# Mutations in a nanobody designed against acyl-homoserine-lactone synthase

The target was acyl-homoserine-lactone synthase from Sphingomonadaceae.

Target sequence: MIHVIDTHMASANRPLLQSMFADRKRLFVDLFGWDVPVVDGRYEIDQFDNSHTVYLIVADDDGGHAASIRLFPSTQPHMLGTLFPHLCPLGVPVDDGTWESSRLCLPQRHGAERRRLLRNMLFTAMVDVAIERGIERYTGVIPDPFRKEVLAMGWQAEALGPAVRIPGGPIGAFLIHVGADTPERLRWTGVYPQAADQVSA

Starting nanobody, numbered sequentially along the chain: ELQLVESGGGLVQAGGSLTVSCAASGFTFSWFLMGWSRQAPGKERELVAAITGGGFGLYADTVKGRFTISRDNAKNTLYLQMNSLKPEDTAMYYCAKIELLGMRAYEYWGQGTQVTVSG

Computed backbone of the complex, before any changes:
């Protein structure tokens, strides 16, 4: 089940959010070795986890965190604009229709096939949220091999600049355009579910 | 200039309660993750509670259920309500601003306020 969690829903979803922050620590700090804020040696959280943040979370059957991604408006101080503006030689995209995605969390305890399905569920939810809320574009900063995958999924997407090497490998910024045709473009590549699957929701 | 000024510490009996507070200035308070670190004699400093700009709190297991972190963004003030205090809670308590800057995590803290739990 996919949860869309705005700030006002945080208290009602505390166990789910805490398990998400714990899985973010396990993935980004323990496995990837990122030097990012950690609370109690257990939770990865930063200043972009605030009142403007929207979380997309897949919960497992016992209500714990299975996978997630963080969405954030470009009109607030955000990661691409404050930490990585150099990845965008032509300027960081900022407007009411542009949101940043970050912290795609696909825990290693899932097998590779399940992580792919969870990723596709999250990308489907990103598209559905964008259409519902009038979001026209998503930006993000990711490892360049994964950026190449994202750019090849069929949606209208582009690199915002060349990859830049950091400890752990090259990273780069992307821009995804979301419109009414985006579900069909992603169905062709198998990312977005077929229309029959949506009837059961 | 960033300033974090803690207050409200003191001597309290075991089982008692105390609120410490922190006045913050020199930055946009509501944008940042804030927290309370503590350091007991002979021990390393530990971050025992943190709260997002939106009011979502996280706690160390040693204080969970007894301590409550809160913030008033209009007054640029951070609070820690400490209940059911134990001698083990005796420490210097520091207000902390926590941020990711560049590719690194940073924690900034004030001078601290002493909490001493007797009994």
């Amino acid at each position: 089940m996919i949860h869309v969690i705005d700030t006002h829903m945080a208290s009602a979803n505390r166990p789910l959010l805490q398990s998400m922050f714990a899985d973010r620590k396990r993935l980004f700090v323990d496995l990837f070795g990122w030097d990012v804020p950690v609370v109690d040696g257990r939770y990865e959280i930063d200043q972009f986890d605030n009142s403007h943040t929207v979380y997309l979370i897949v919960a497992d059957d016992d209500g714990g965190h299975a996978a997630s991604i963080r969405l954030f408006p470009s009109t607030q101080p955000h990661m691409l604009g404050t930490l990585f503006p150099h990845l965008c030689p032509l300027g960081v995209p900022v407007d009411d229709g542009t949101w940043e995605s970050s912290r795609l969390c696909l825990p290693q305890r899932h097998g590779a096939e399940r992580r792919r399905l969870l990723r596709n569920m999250l990308f489907t939810a990103m598209v559905d949220v964008a259409i519902e809320r009038g979001i026209e574009r998503y930006t993000g900063v990711i490892p360049d091999p994964f950026r190449k995958e994202v750019l090849a999924m069929g949606w209208q997407a582009e690199a915002l600049g060349p990859a830049v090497r950091i400890p752990g490998g090259p990273i780069g910024a992307f821009l995804i355009h979301v419109g009414a045709d985006t579900p069909e473009r992603l169905r062709w590549t198998g990312v977005y579910p077929q229309a029959a699957d949506q009837v059961s929701a | 200039e960033l300033q974090l000024v803690e207050s409200g510490g003191g001597l309290v009996q075991a089982g008692g309660s105390l609120t410490v507070s922190c006045a913050a200035s020199g930055f946009t308070f509501s944008w940042f993750l804030m927290g309370w670190s503590r350091q007991a004699p002979g021990k390393e400093r530990e971050l025992v509670a943190a709260i997002t700009g939106g009011g979502f709190g996280l706690y160390a297991d040693t204080v969970k259920g007894r301590f409550t972190i809160s913030r008033d963004n209009a007054k640029n003030t951070l609070y820690l309500q400490m209940n059911s205090l134990k001698p083990e809670d005796t420490a210097m308590y520091y207000c902390a601003k926590i941020e990711l800057l560049g590719m690194r995590a940073y924690e900034y803290w004030g001078q601290g306020t002493q909490v001493t739990v007797s009994g």

All structures and effects on binding were computed predictions, and none was measured.

## Leucine in place of Phe56

With leucine in place of Phe56 in the binder's CDR2, the modelled interaction got much weaker. The phenylalanine had rested against Arg14, Leu17, Gln18 and Phe21 on a target helix, and the variant had no reliable binding pose. Leucine is also hydrophobic, but probably covered too little of this surface.

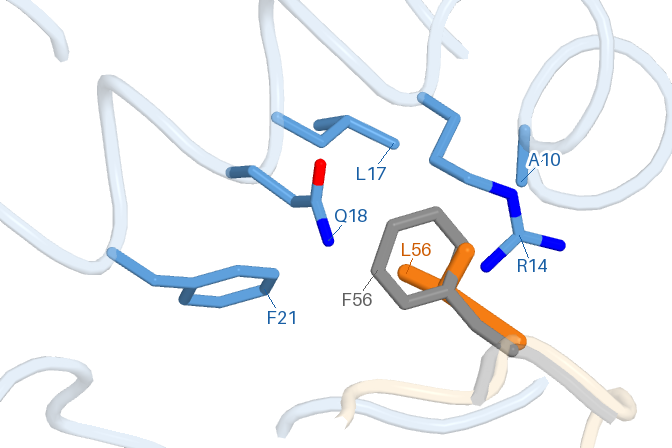
Leucine (orange) in place of binder Phe56 (gray), with target Arg14, Leu17, Gln18 and Phe21 (blue). Here and below, any dashes link polar atoms that lie close in one sampled model; only those that persist from model to model count as bonds in the text.

## Histidine in place of Leu58

Histidine in place of Leu58, also in CDR2, greatly weakened the modelled interaction. Leucine had nestled against target Gln18, Tyr43 and Ile45, whereas the variant could not be placed with confidence. A rigid, polar ring may have suited this partly hydrophobic patch poorly.

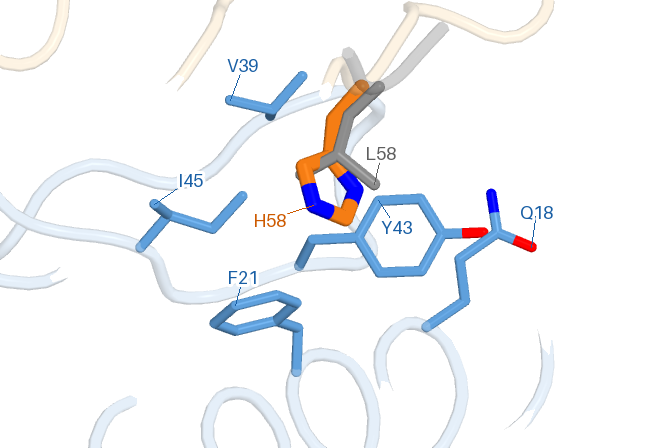
Histidine in place of binder Leu58, with target Gln18, Tyr43 and Ile45.

## Arginine in place of Glu99

The modelled interaction got weaker with arginine in place of Glu99 in CDR3. Glutamate had only grazed target Pro37 and Gln47. Reversing the charge left the pose uncertain, which such light contacts did not explain.

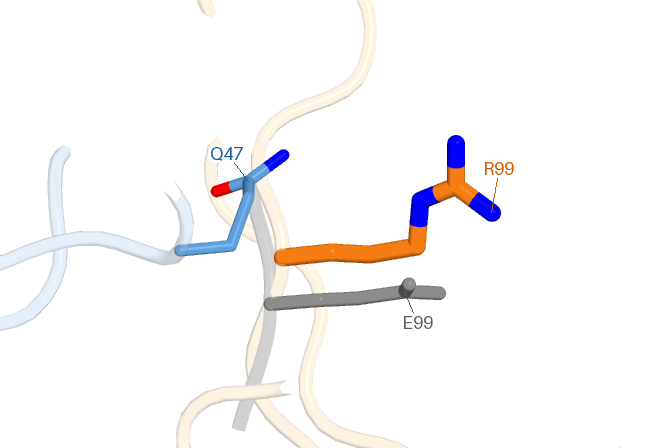
Arginine in place of binder Glu99, with target Gln47.

## Histidine in place of Leu101

Histidine in place of Leu101 in CDR3 made the modelled interaction far weaker. Although leucine had merely brushed target Leu83, the variant yielded no dependable pose. Leucine may have helped shape the binder's loop, or provided a nonpolar edge to the interface.

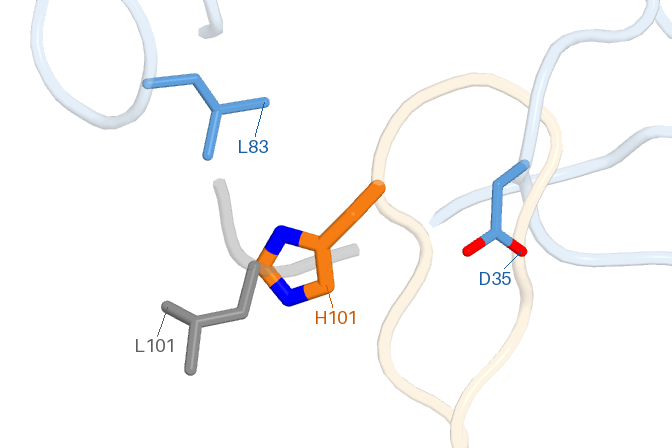
Histidine in place of binder Leu101, overlaid on the parent's pose, with target Asp35 and Leu83.

## Threonine in place of Leu58

A much weaker modelled interaction came with threonine in place of Leu58 in CDR2. No trustworthy arrangement replaced leucine's fit against target Gln18, Tyr43 and Ile45. Threonine is shorter and more polar, so it probably could not supply the same nonpolar surface.

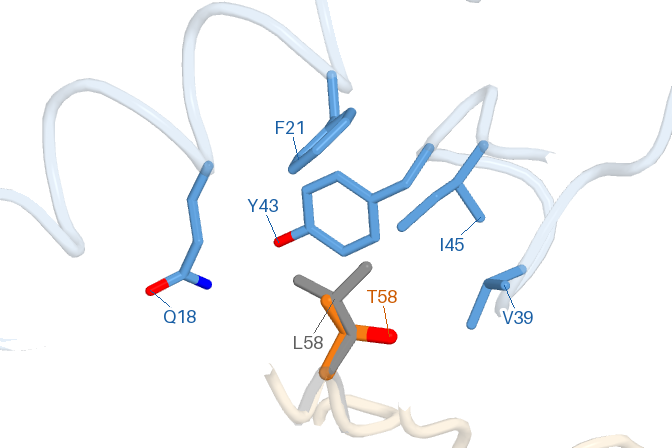
Threonine in place of binder Leu58, overlaid on the parent's pose, with target Gln18, Tyr43 and Ile45.

## Alanine in place of Gly102

Alanine in place of Gly102 in CDR3 weakened the modelled interaction. Glycine had made only glancing contact with target Leu83, and the variant's placement was uncertain. Glycine permits backbone angles that alanine disfavors, and the loop may have relied on that freedom.

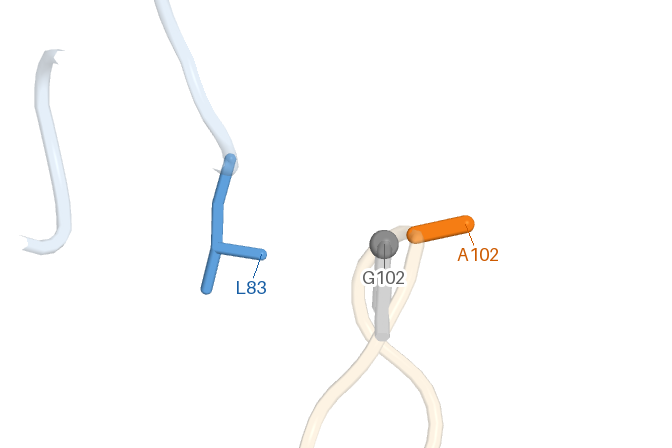
Alanine in place of binder Gly102, with target Leu83.

## Asparagine in place of Met103

The modelled interaction became much weaker with asparagine in place of Met103 in CDR3. Methionine had lain against Phe84 on a target helix, and no convincing pose emerged without it. A short, polar amide was probably a poor substitute for a flexible, hydrophobic chain beside an aromatic ring.

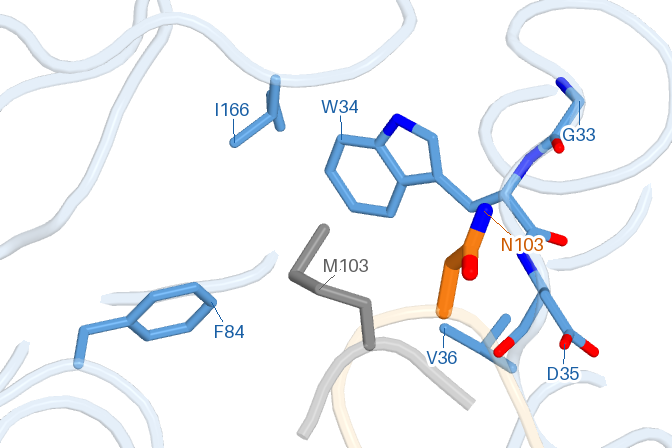
Asparagine in place of binder Met103, overlaid on the parent's pose, with target Trp34, Val36, Phe84 and Ile166.

## Tryptophan in place of Glu99

With tryptophan in place of Glu99 in CDR3, the modelled interaction got stronger, and this variant replaced the starting design as the parent sequence. Like glutamate, tryptophan only skimmed target Pro37 and Gln47. Elsewhere, binder Thr52 lost its contact with target Ile45, as did binder Ala60 with target Asp40. The contacts did not explain the gain, though the large ring may have steadied CDR3.

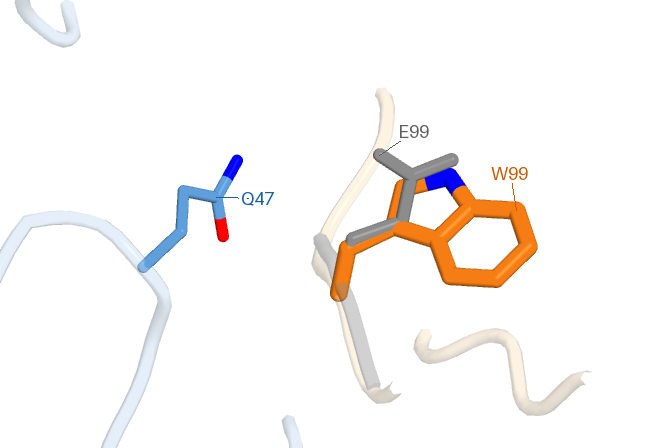
Tryptophan in place of binder Glu99, with target Gln47.

## Asparagine in place of Trp31

Asparagine in place of Trp31 in CDR1 strengthened the modelled interaction and joined Trp99 in the parent sequence. Tryptophan had leaned on target Pro77, while asparagine lightly touched target Gln47, Asn50 and Pro77. The binder's framework Leu47 also gained contact with target Asp40. A small amide may have sat more easily than a bulky ring among these partly polar loops.

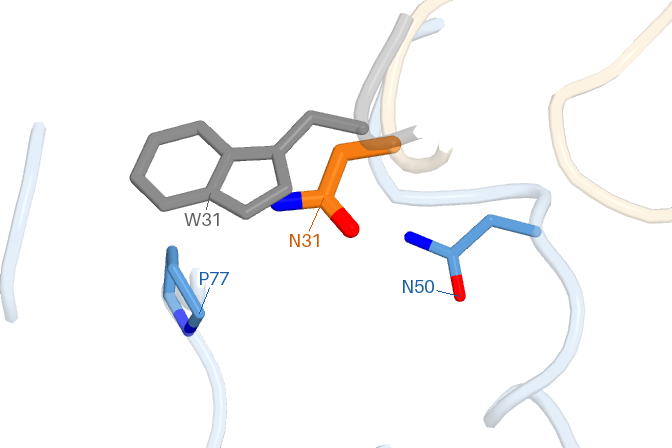
Asparagine in place of binder Trp31, with target Asn50 and Pro77.

## Valine in place of Leu100

Valine in place of Leu100 in CDR3 left the modelled interaction far weaker. It kept leucine's contacts with target Val36 and Pro37 and the backbone hydrogen bond to target Gln47, but no longer reached target Leu83. Contacts around target Asp40 rearranged, and binder Thr52 met target Asp49. Leucine's extra length probably mattered because it bridged a target loop and helix.

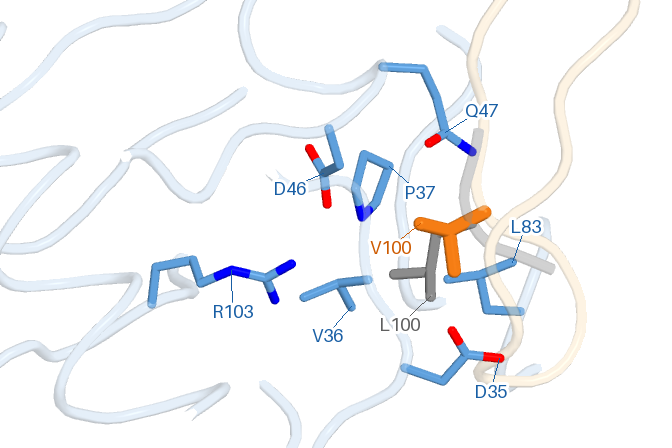
Valine in place of binder Leu100, with target Val36, Pro37, Gln47 and Leu83.

## Alanine in place of Leu33

The modelled interaction weakened with alanine in place of Leu33 in CDR1. In the parent sequence, leucine had covered target Val39 and Ile45, while alanine scarcely reached Ile45. Binder Leu58 also lost contact with target Gln18. New contacts, including a backbone hydrogen bond between binder Gly53 and target Asp49, apparently did not make up for the missing hydrophobic bulk.

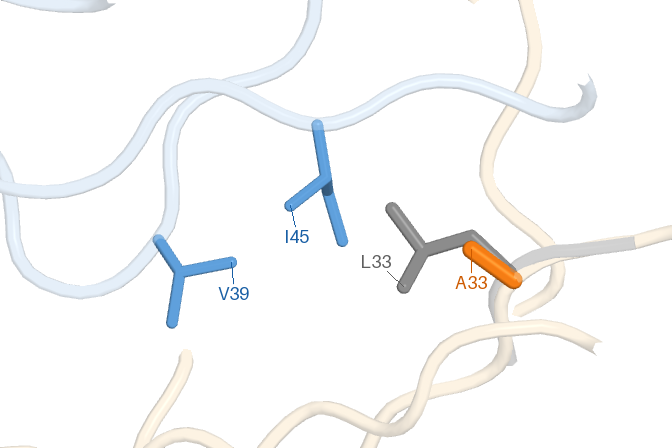
Alanine in place of binder Leu33, with target Val39 and Ile45.

## Leucine in place of Trp99

Leucine in place of Trp99 in CDR3 gave a much weaker modelled interaction. Both residues only grazed target Pro37 and Gln47, so direct contacts offered no explanation. Target Asp40 lost its contact with binder Leu47 and lay near the like-charged binder Asp61. Tryptophan's benefit seemed to depend on its size or shape, beyond simply removing glutamate's charge.

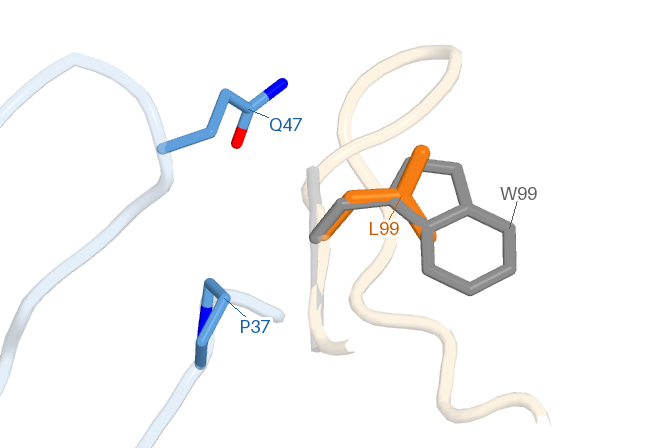
Leucine in place of binder Trp99, with target Pro37 and Gln47.

## Glutamine in place of Phe56

With glutamine in place of Phe56 in CDR2, the modelled interaction weakened sharply. The ring had covered target Arg14, Leu17 and Phe21, and the variant found no reliable pose. Together with the leucine result, this suggested that the helix favored a broad aromatic face.

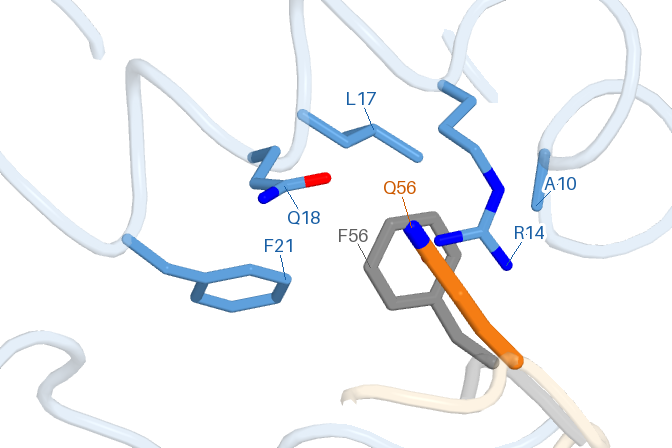
Glutamine in place of binder Phe56, overlaid on the parent's pose, with target Arg14, Leu17 and Phe21.

## Arginine in place of Tyr106

The modelled interaction grew stronger with arginine in place of Tyr106 in CDR3, and the mutation entered the parent sequence. Neither residue made lasting contact with the target, but the neighboring binder Ala105 gained a further backbone hydrogen bond to target Asp35. The benefit was probably indirect, through a small adjustment of the loop.

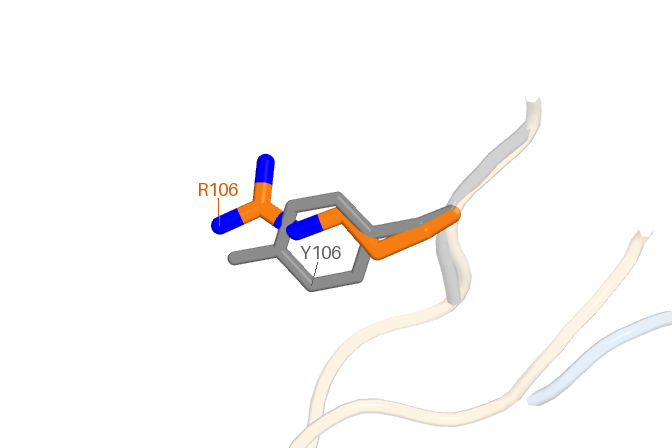
Arginine in place of binder Tyr106, with no target residue near enough to be drawn.

## Aspartate in place of Leu58

Aspartate in place of Leu58 in CDR2 made the modelled interaction weaker. In this parent sequence, leucine had contacted target Gln18, Val39 and Tyr43. Aspartate stayed against Tyr43, hydrogen-bonded to Gln18 and formed salt bridges with target Arg14 and Arg42. However, it gave up Val39 and lay near the negative target Asp40, while binder Ala105 lost its added hydrogen bond to target Asp35. These costs, along with stripping water from a charged group, may have outweighed the new bonds.

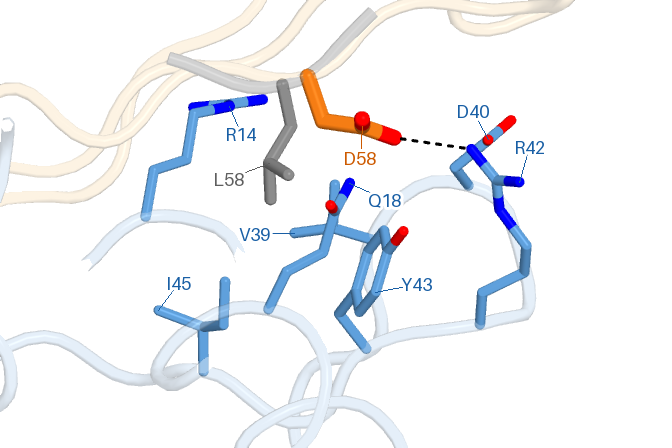
Aspartate in place of binder Leu58, with target Arg14, Gln18, Asp40, Arg42 and Tyr43.

## Tyrosine in place of Arg104

With tyrosine in place of Arg104 in CDR3, the modelled interaction got far weaker. Tyrosine pressed against target Asp35, which arginine had touched only lightly, but binder Ala105 lost its added hydrogen bond to that residue. Closer contact was perhaps worth less than this bond and a positive charge near the aspartate.

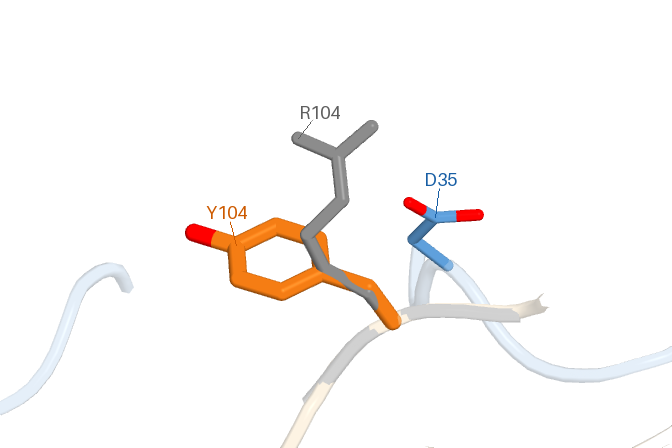
Tyrosine in place of binder Arg104, with target Asp35.

## The design with Asn31, Trp99 and Arg106

The best design carried asparagine in place of Trp31, tryptophan in place of Glu99 and arginine in place of Tyr106. Its modelled interaction was much stronger than the starting design's, and its interface was predicted with confidence.

Final sequence: ELQLVESGGGLVQAGGSLTVSCAASGFTFSNFLMGWSRQAPGKERELVAAITGGGFGLYADTVKGRFTISRDNAKNTLYLQMNSLKPEDTAMYYCAKIWLLGMRAREYWGQGTQVTVSG

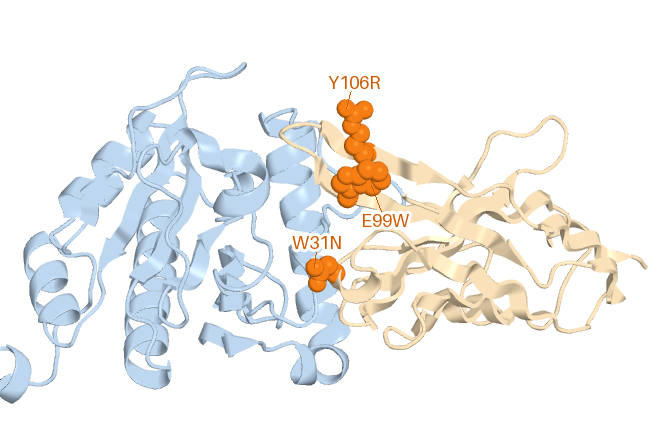
The final complex, with the target pale blue, the binder pale orange and binder Asn31, Trp99 and Arg106 as orange spheres.

## What the predictions favored against this target

The predictions favored hydrophobic side chains large enough to reach their partners. In CDR2, aromatic Phe56 covered the target helix around Leu17 and Phe21, and Leu58 met target Gln18, Val39 and Tyr43. In CDR1, Leu33 rested on target Ile45. In CDR3, Leu100 linked target Val36 and Pro37 to Leu83, while Met103 met target Phe84.

Polar contacts complemented these. The backbones of binder Gly57, Leu100 and Ala105 hydrogen-bonded to target Arg14, Gln47 and Asp35, respectively, and binder Asp61 formed a salt bridge with target Arg42.

The predicted gains came from binder residues with little or no direct contact: a small amide at 31, a large aromatic at 99 and arginine at 106. Light contact did not make a position free to change, however, since the predictions also favored keeping binder Leu101, Gly102 and Arg104. Above all, they argued against shortening the main hydrophobic side chains or making them polar, even when the replacement offered new salt bridges.